Client: A tryptophan on a helix marks this site on an Hpt domain protein from Rhodobacterales. The binder is a nanobody.

Target: MIDWARVRELQDEIGADDFGEIVEVFMEEVEAAIGALPDADKGSELEELMHLIKGCAWNLGFRELGKLCAAGEAAAEAGNGGSVDIDAVMQAFEAAQKVFTEGLQEQRVA

Starting nanobody: QVQLQESGGGLVQPGGSLRLSCAASGDISRSPNIGWYRQSPGKQRELVATILAGIIPIHVYSVKGRFTISRENAKNAWYLQMNSLKPEDTGVYYCHAFIDYEGYSWGQGTQVTVSS

Folding the sequences together gives this model.
């Protein structure tokens, strides 16, 4: 599920051109962070990656991904980083990215 | 609940400068977004500047080149440096932070008045 109300709010506040650039930056940052997850330690490196993905997800309206990464950040901070399901994080990103892209294409048909 | 408090507002002549500060009562280092909004009499509160996801500073067009947002996690604070102030910058300035997915906080506001 994409929080389209959040997406519209950000776009309205910063403008359509800046929003498009921000989306590209955040997608690149999330992809890079996800790619770093297999090699990250389960402590501070994981915590930082979860924090980064959480922030990007919130601004893109990726609700499920954002919630998973907030929980992962907290788990890593508490010494429970081994409990974080990295595959679930990746799957949530891929699902949100697909819904987001399809939503933008549907607007173009109008 | 994290509480936010603005400081640094006041009366200044056109062309002058002010630096606003926002102090947080709790650890804000993990907030995904922090920012500044303003409200002139009779208008809706509007974004002035924000740092998105701790990565991207955004300044709205009307203040770009004159205002600079910055963050100091060690002091649980962020700032708005306001240069080349104009009368149209007059308003109440609020700091804002999204504190986790459970909620967000606003400050009480600080008055900025730009007039000769």
């Amino acid at each position: 599920m994409i929080d389209w109300a959040r997406v519209r709010e950000l776009q309205d506040e910063i403008g359509a051109d800046d929003f498009g650039e921000i989306v590209e930056v955040f997608m690149e940052e999330v992809e890079a962070a996800i790619g770093a997850l297999p090699d990250a330690d389960k402590g501070s490196e994981l915590e930082e990656l979860m924090h980064l993905i959480k922030g990007c997800a919130w601004n893109l309206g990726f609700r499920e991904l954002g919630k998973l990464c907030a929980a992962g950040e907290a788990a890593a901070e508490a010494g429970n980083g081994g409990s974080v399901d990295i595959d679930a994080v990746m799957q949530a990103f891929e699902a949100a990215q697909k819904v987001f892209t399809e939503g933008l294409q549907e607007q173009r048909v109008a | 609940q994290v509480q936010l408090q603005e400081s640094g507002g006041g009366l200044v002549q056109p062309g002058g400068s002010l630096r606003l500060s926002c102090a947080a009562s709790g650890d804000i280092s993990r907030s995904p977004n922090i920012g500044w909004y303003r409200q002139s009499p009779g208008k809706q509160r509007e974004l002035v500047a924000t740092i998105l996801a701790g990565i991207i500073p955004i300044h709205v067009y009307s203040v770009k080149g004159r205002f600079t947002i910055s963050r100091e996690n060690a002091k649980n604070a962020w700032y708005l440096q306001m240069n080349s102030l104009k009368p149209e910058d007059t308003g109440v300035y609020y700091c804002h932070a999204f504190i986790d997915y459970e909620g967000y906080s606003w400050g009480q506001g600080t008055q900025v008045t730009v007039s000769s």

How do they meet?

Consultant: That tryptophan, target Trp58, lies against the binder's CDR3 loop. CDR1 sits by target Lys54 and Gly55, while CDR2 covers a hydrophobic patch around target Ile22 and Phe26. Numbering is sequential along each chain, not an antibody scheme. Every structure and binding outcome here is a computed prediction rather than a measurement.

Client: The first trial makes p.Ser31Glu in CDR1 and p.Ile55Val in CDR2. The serine grazes target His51, and the isoleucine rests on target Leu52. Is the variant a weaker or stronger partner?

Consultant: Weaker, by prediction, so the starting design remains the baseline, our best so far. Glu31 still only grazes the histidine, and Val55 has no lasting contact. The binder shifts, and its Leu52 leaves target Leu10, Ile22 and Asn59. Either the shorter side chain or the new charge could be responsible.

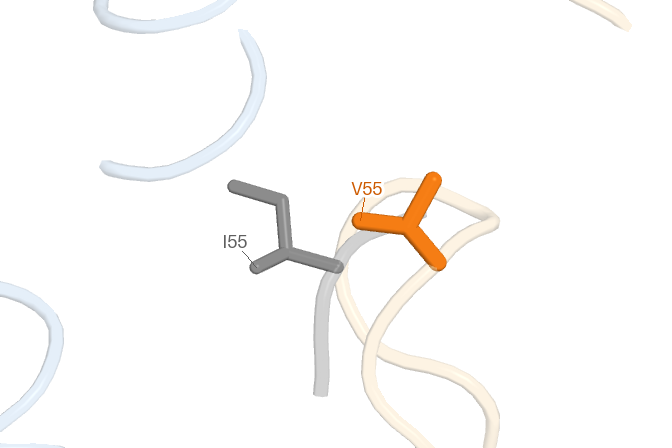
The p.Ile55Val site, with the old binder overlaid on the new pose and no target residue near enough to draw; close-ups show old side chains gray, new ones orange and target residues blue. In every panel, a dashed line is a polar contact in that particular model; the discussion ignores those that don't recur across predictions.

Client: Next come p.Arg30Leu and p.Asn33Thr in CDR1. The arginine forms salt bridges with target Glu73 and Glu77 and a backbone hydrogen bond to Lys54; the asparagine hydrogen-bonds to target Asn59. Is this a better binder than the baseline?

Consultant: No, it is predicted to be poorer, and both are dropped. No reliable pose emerges, so the new contacts are unknown. Losing those polar interactions plausibly hurts, though neither substitution can be singled out.

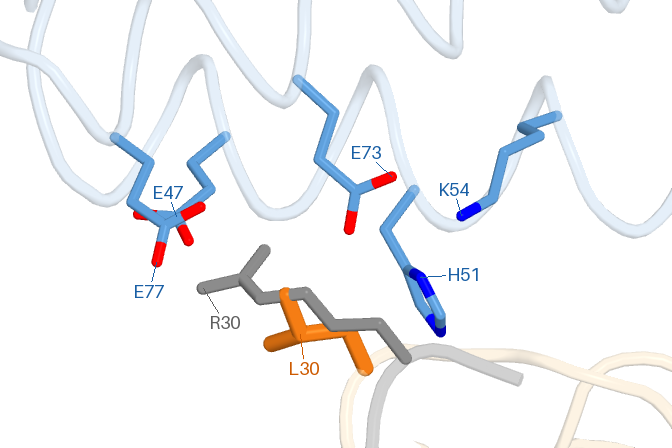
The p.Arg30Leu variant overlaid on the earlier pose, near target Lys54, Glu73 and Glu77.

Client: Now take p.Ser31Ile and p.Pro32Asn in CDR1, where the serine brushes target His51 and the proline sits against target Gly55. Is this a poorer binder?

Consultant: No, it is modelled as better and becomes the baseline. Ile31 makes no steady contact, and Asn32 stays on the glycine. Binder Phe98 gains target Arg6, while binder Arg30 loses its bridge to target Glu77. These contacts don't clearly explain the gain.

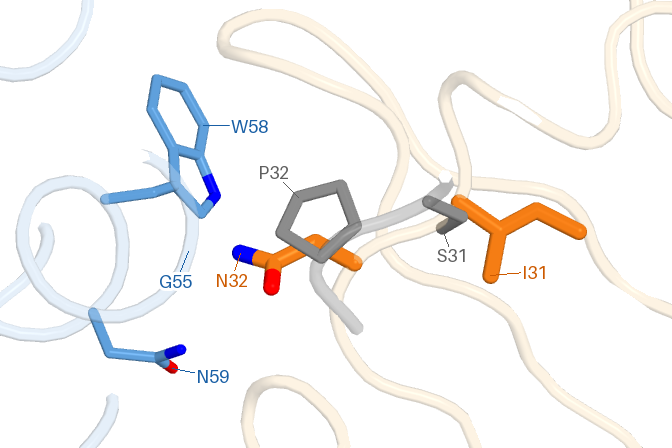
Substitutions p.Pro32Asn and p.Ser31Ile, with target Gly55, Trp58 and Asn59.

Client: Binder Asn32 touches target Gly55, and Asp100 in CDR3 just reaches target Trp58. Will the target be bound less tightly after p.Asn32Tyr and p.Asp100Tyr?

Consultant: No, about equally tightly in the prediction, so the baseline stands. Tyr32 lies against target Trp58 and Asn59. Tyr100 meets target Lys54 and Trp58 and hydrogen-bonds to the Gly55 backbone. The cost of fitting both large rings may offset the added contact.

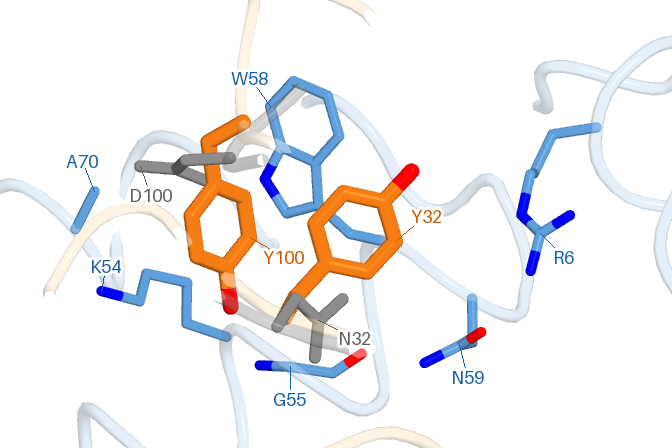
Substitutions p.Asn32Tyr and p.Asp100Tyr, with target Lys54, Gly55, Trp58 and Asn59.

Client: Pro57 in CDR2 has no stable contact with the target. Does p.Pro57Ala make a weaker or stronger partner?

Consultant: Stronger, the prediction says, and it is carried forward. Ala57 makes no stable contact either, but binder Ile58 gains target Asp18 and binder Ile56 loses target Val25. Removing proline's backbone constraint may let its neighbours settle differently.

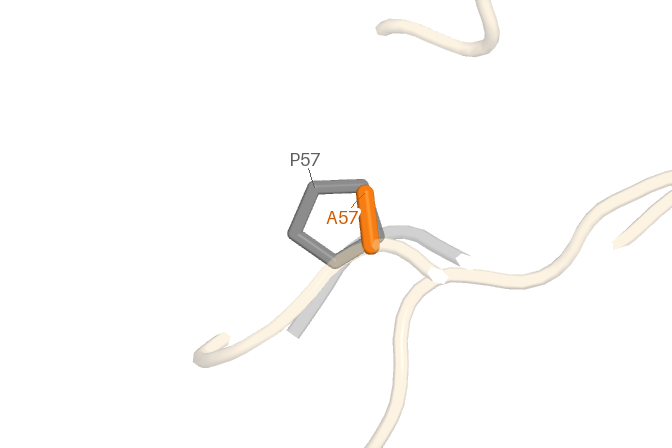
The p.Pro57Ala site, with no target residue close enough to draw.

Client: Next door, binder Ile58 touches target Ile14, Asp18 and Ile22. Is the p.Ile58Val version a better binder?

Consultant: No, they are predicted to be on par, and isoleucine stays. Valine gives up target Asp18 but keeps Ile14 and Ile22, which suggests the hydrophobic contacts suffice.

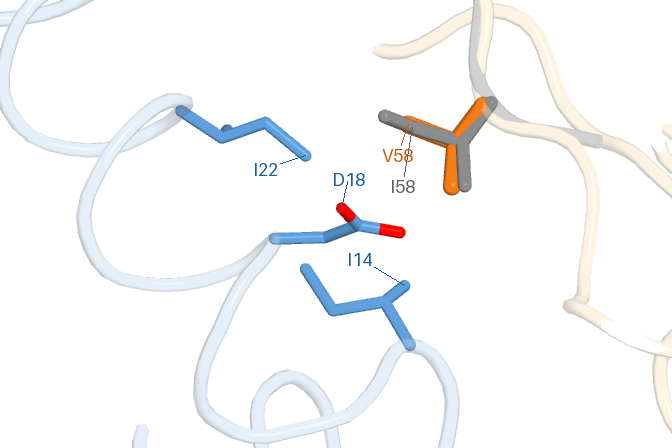
Substitution p.Ile58Val beside target Ile14, Asp18 and Ile22.

Client: This trial pairs p.Ile56Tyr in CDR2 with p.Tyr101Phe in CDR3. The isoleucine contacts target Glu21, Ile22 and Phe26; the original tyrosine contacts target Trp58 and Arg63. Is the variant poorer?

Consultant: No, it is computed as equivalent, and the pair isn't adopted. Tyr56 adds target Val25, while Phe101 merely skims target Trp58. A gain and a loss might cancel, or both might matter little.

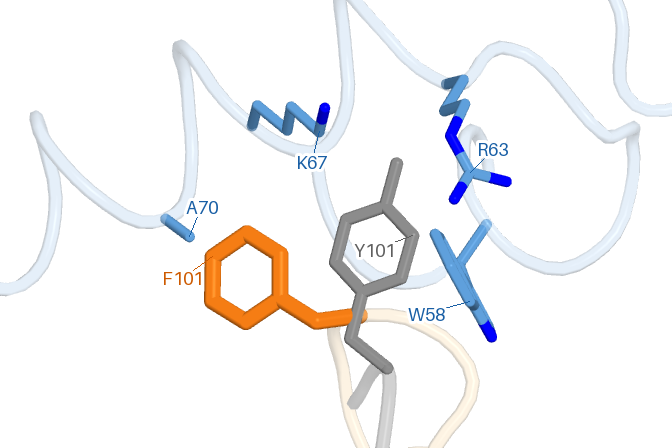
Substitution p.Tyr101Phe, with target Trp58, Arg63, Lys67 and Ala70.

Client: With binder Ile56 still against target Glu21, Ile22 and Phe26, will p.Ile56His loosen binding?

Consultant: No, expected binding is about as tight, and the baseline is unchanged. Histidine touches the same residues, so this position seems to accept a more polar ring.

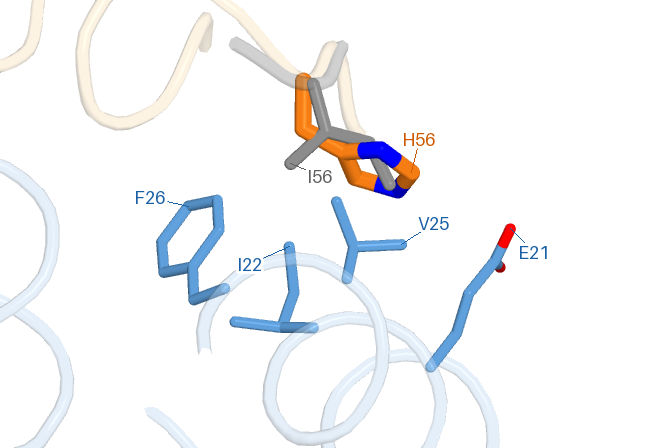
Substitution p.Ile56His among target Glu21, Ile22, Val25 and Phe26.

Client: From those same contacts, p.Ile56Tyr now comes with p.Ile99Leu, at a CDR3 position lacking any steady target contact. Weaker or stronger?

Consultant: Stronger, as modelled, and both join the baseline. Tyr56 again adds target Val25, Leu99 finds no lasting partner, and binder Ile58 loses target Ile22. The ring may cover the helix better, or leucine may help shape CDR3; this trial cannot separate them.

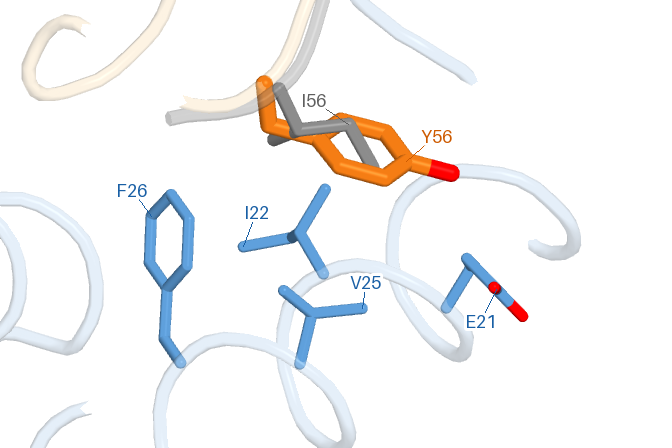
Substitution p.Ile56Tyr among target Glu21, Ile22, Val25 and Phe26.

Client: In CDR1, Asn32 now lies against target Gly55 and Trp58. Does p.Asn32Leu give a better binder than the baseline?

Consultant: Yes, a far better one by prediction, and it is kept. Leu32 holds those contacts and adds target Lys54. Binder Phe98 gains target Asn59 and binder Tyr101 gains target Ala70, although binder Lys64 loses a salt bridge to target Asp18. Glycine leaves room on the helix between tryptophan and lysine's hydrocarbon stem, and leucine probably fills it without the cost of burying an amide.

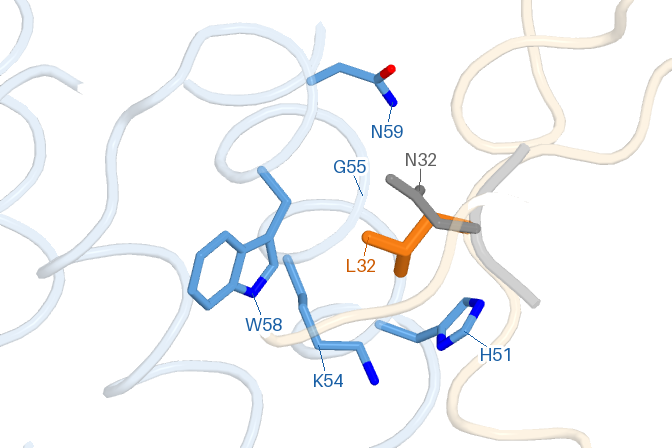
Substitution p.Asn32Leu, with target Lys54, Gly55 and Trp58.

Client: Binder Tyr56 hydrogen-bonds to target Glu21 and lies across Ile22, Val25 and Phe26. Is the p.Tyr56Phe variant a poorer binder?

Consultant: No, it is predicted to be equivalent, and tyrosine stays. Phenylalanine still touches target Glu21, Ile22 and Val25, but loses Phe26 and the hydrogen bond. The hydroxyl seems to add little, perhaps because water competes for the glutamate.

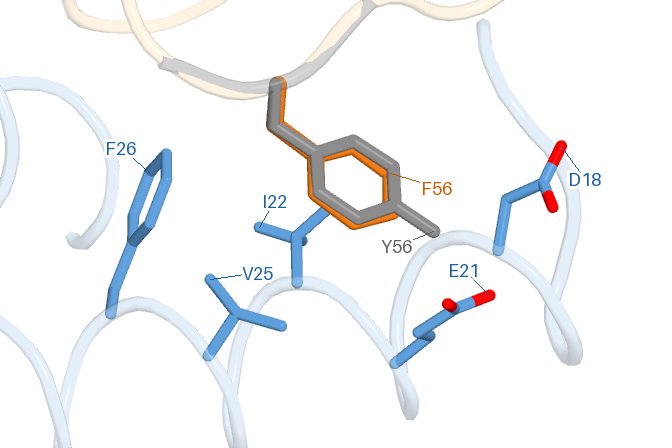
Substitution p.Tyr56Phe near target Glu21, Ile22, Val25 and Phe26.

Client: Ser29 in CDR1 makes backbone hydrogen bonds to target His51 and Lys54. Will the target be held less tightly after p.Ser29Phe?

Consultant: No, about equally tightly in the model, so serine remains. Phe29 retains only the bond to target Lys54. Contact through the backbone may explain why the side chain matters little.

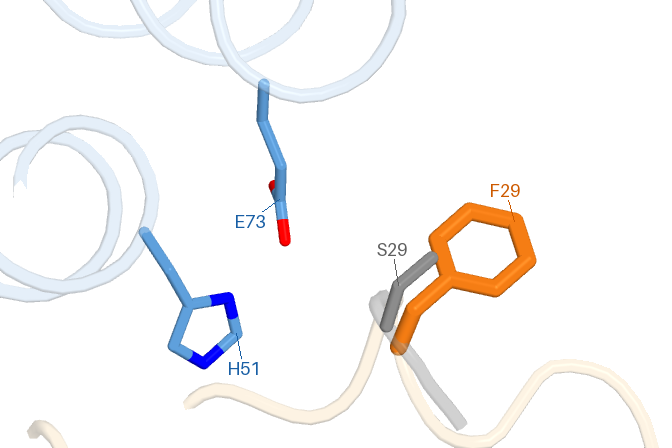
Substitution p.Ser29Phe, with target His51 and Glu73.

Client: Binder Leu32 nestles against target Lys54, Gly55 and Trp58. Is the p.Leu32Phe variant a weaker or stronger partner?

Consultant: Neither, by prediction, and leucine stays. Phe32 trades target Lys54 for Asn59. Binder Asp100 gains a hydrogen bond to target Trp58 but nears the like-charged Glu73, and binder Phe98 loses target Trp58 and Asn59. The larger hydrophobe apparently fits, at some expense to CDR3.

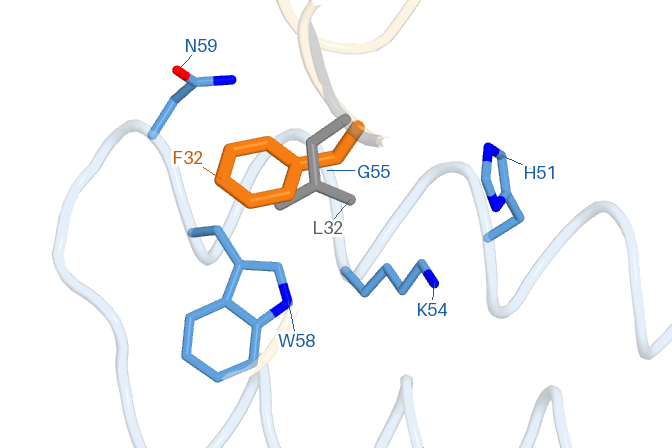
Substitution p.Leu32Phe, with target Lys54, Gly55, Trp58 and Asn59.

Client: Suppose that same p.Leu32Phe comes with p.Ile58Tyr, replacing the CDR2 isoleucine on target Ile14 and Asp18. Is that version better?

Consultant: No, computed binding is on par, and neither is kept. Phe32 behaves as before. Tyr58 preserves the isoleucine's contacts and hydrogen-bonds to the backbone of target Ile14, while framework Tyr37 loses its packing against target Glu13. Since Phe32 alone changes little, the tyrosine looks roughly neutral too.

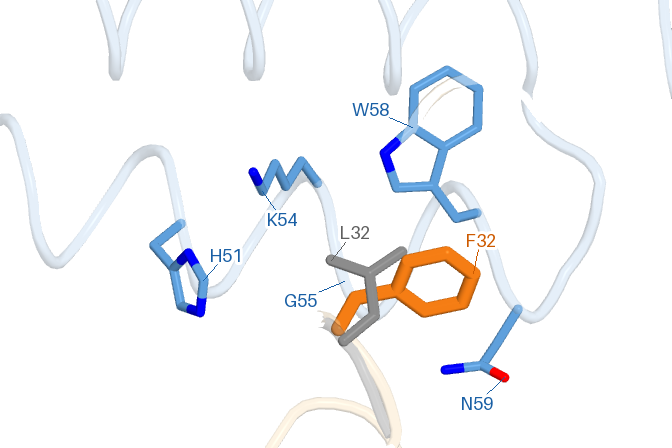
The p.Leu32Phe site in this paired variant, with target Lys54, Gly55, Trp58 and Asn59.

Client: With p.Tyr56Val, CDR2 gives up the ring spanning target Glu21, Ile22, Val25 and Phe26. Is that a poorer binder?

Consultant: No, an equivalent one as modelled, and the baseline holds. Val56 touches only target Ile22 and Val25. Binder Leu52 leaves target Phe26, but it and binder Ile58 pick up target Ile22, and binder Lys64 regains its salt bridge. The neighbours seem to compensate.

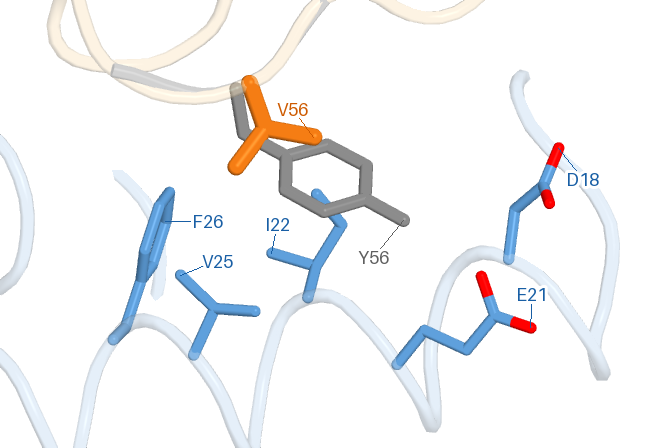
Substitution p.Tyr56Val near target Glu21, Ile22, Val25 and Phe26.

Client: In CDR2, Leu52 rests on target Leu10 and Phe26, while Tyr56 has the contacts just described. Will binding be less tight after p.Leu52Met and p.Tyr56Gln?

Consultant: Yes, far less tight by prediction, so both are discarded. Met52 keeps only target Phe26, and Gln56 has no stable contact. The binder shifts, pulling its Leu32 off target Lys54 and Gly55. These flexible side chains, one of them polar, may anchor CDR2 poorly on the hydrophobic patch, but their separate effects are unknown.

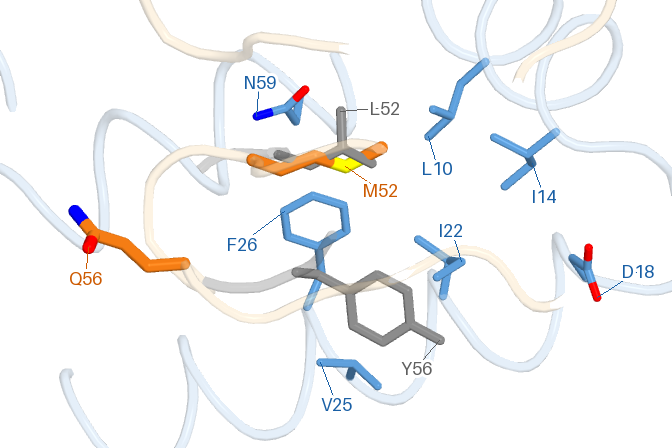
Substitutions p.Leu52Met and p.Tyr56Gln, with target Leu10, Ile22, Val25 and Phe26.

Client: Glu102 in CDR3 touches target Trp58 and forms a salt bridge with Arg63, but sits near the like-charged target Asp3. Does p.Glu102Gly make a weaker or stronger partner?

Consultant: Apparently neither, going by the prediction, so glutamate stays. Glycine scarcely reaches the tryptophan. Losing attraction and repulsion together may leave the balance unchanged.

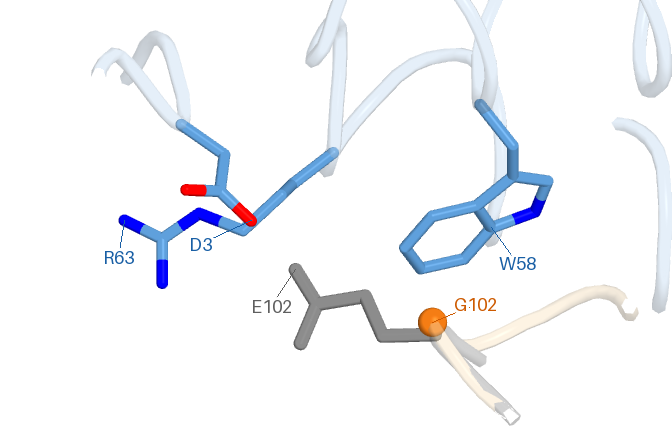
Substitution p.Glu102Gly, with target Asp3, Trp58 and Arg63.

Client: Which design is best overall?

Consultant: The one carrying p.Ser31Ile, p.Pro32Leu, p.Ile56Tyr, p.Pro57Ala and p.Ile99Leu. It is predicted to bind far better than the start, with a confidently modelled interface.

Final nanobody: QVQLQESGGGLVQPGGSLRLSCAASGDISRILNIGWYRQSPGKQRELVATILAGIYAIHVYSVKGRFTISRENAKNAWYLQMNSLKPEDTGVYYCHAFLDYEGYSWGQGTQVTVSS

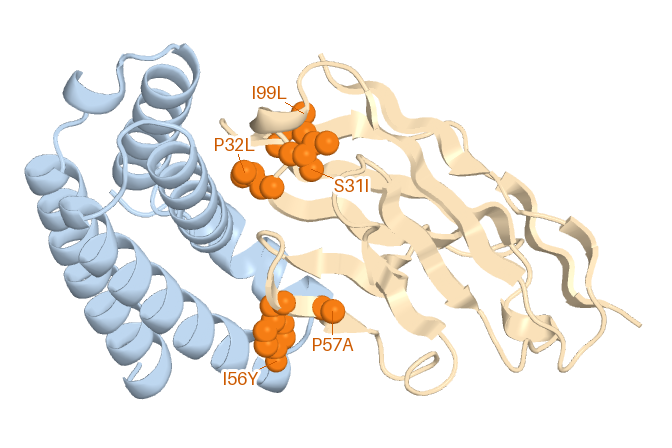
The whole final complex, with the target pale blue, the binder pale orange and side chains that differ from the start as orange spheres.

Client: So what does this target want from a binder?

Consultant: Most clearly, the predictions favor a hydrophobic side chain at binder position 32, over target Gly55 and Trp58: leucine, or equally phenylalanine. They also favor alanine over proline at binder position 57, and nonpolar CDR2 cover around target Phe26, supplied by binder Leu52, Ala53, Ile55 and Tyr56. Binder positions 56 and 58 accept branched or aromatic side chains, and extra hydrogen bonds there bring no evident gain.

Around that core, binder Phe98, Asp100, Tyr101 and Glu102 gather at target Trp58, though the glutamate seems dispensable. Binder Asn33 and Tyr37 hydrogen-bond to target Asn59 and Glu13, respectively.

The predictions disfavor the binder pairs Glu31 with Val55, Leu30 with Thr33, and especially Met52 with Gln56. Each unsettles the modelled pose, so the favored course is to preserve CDR2 packing and CDR1's polar contacts while filling the space beside the tryptophan.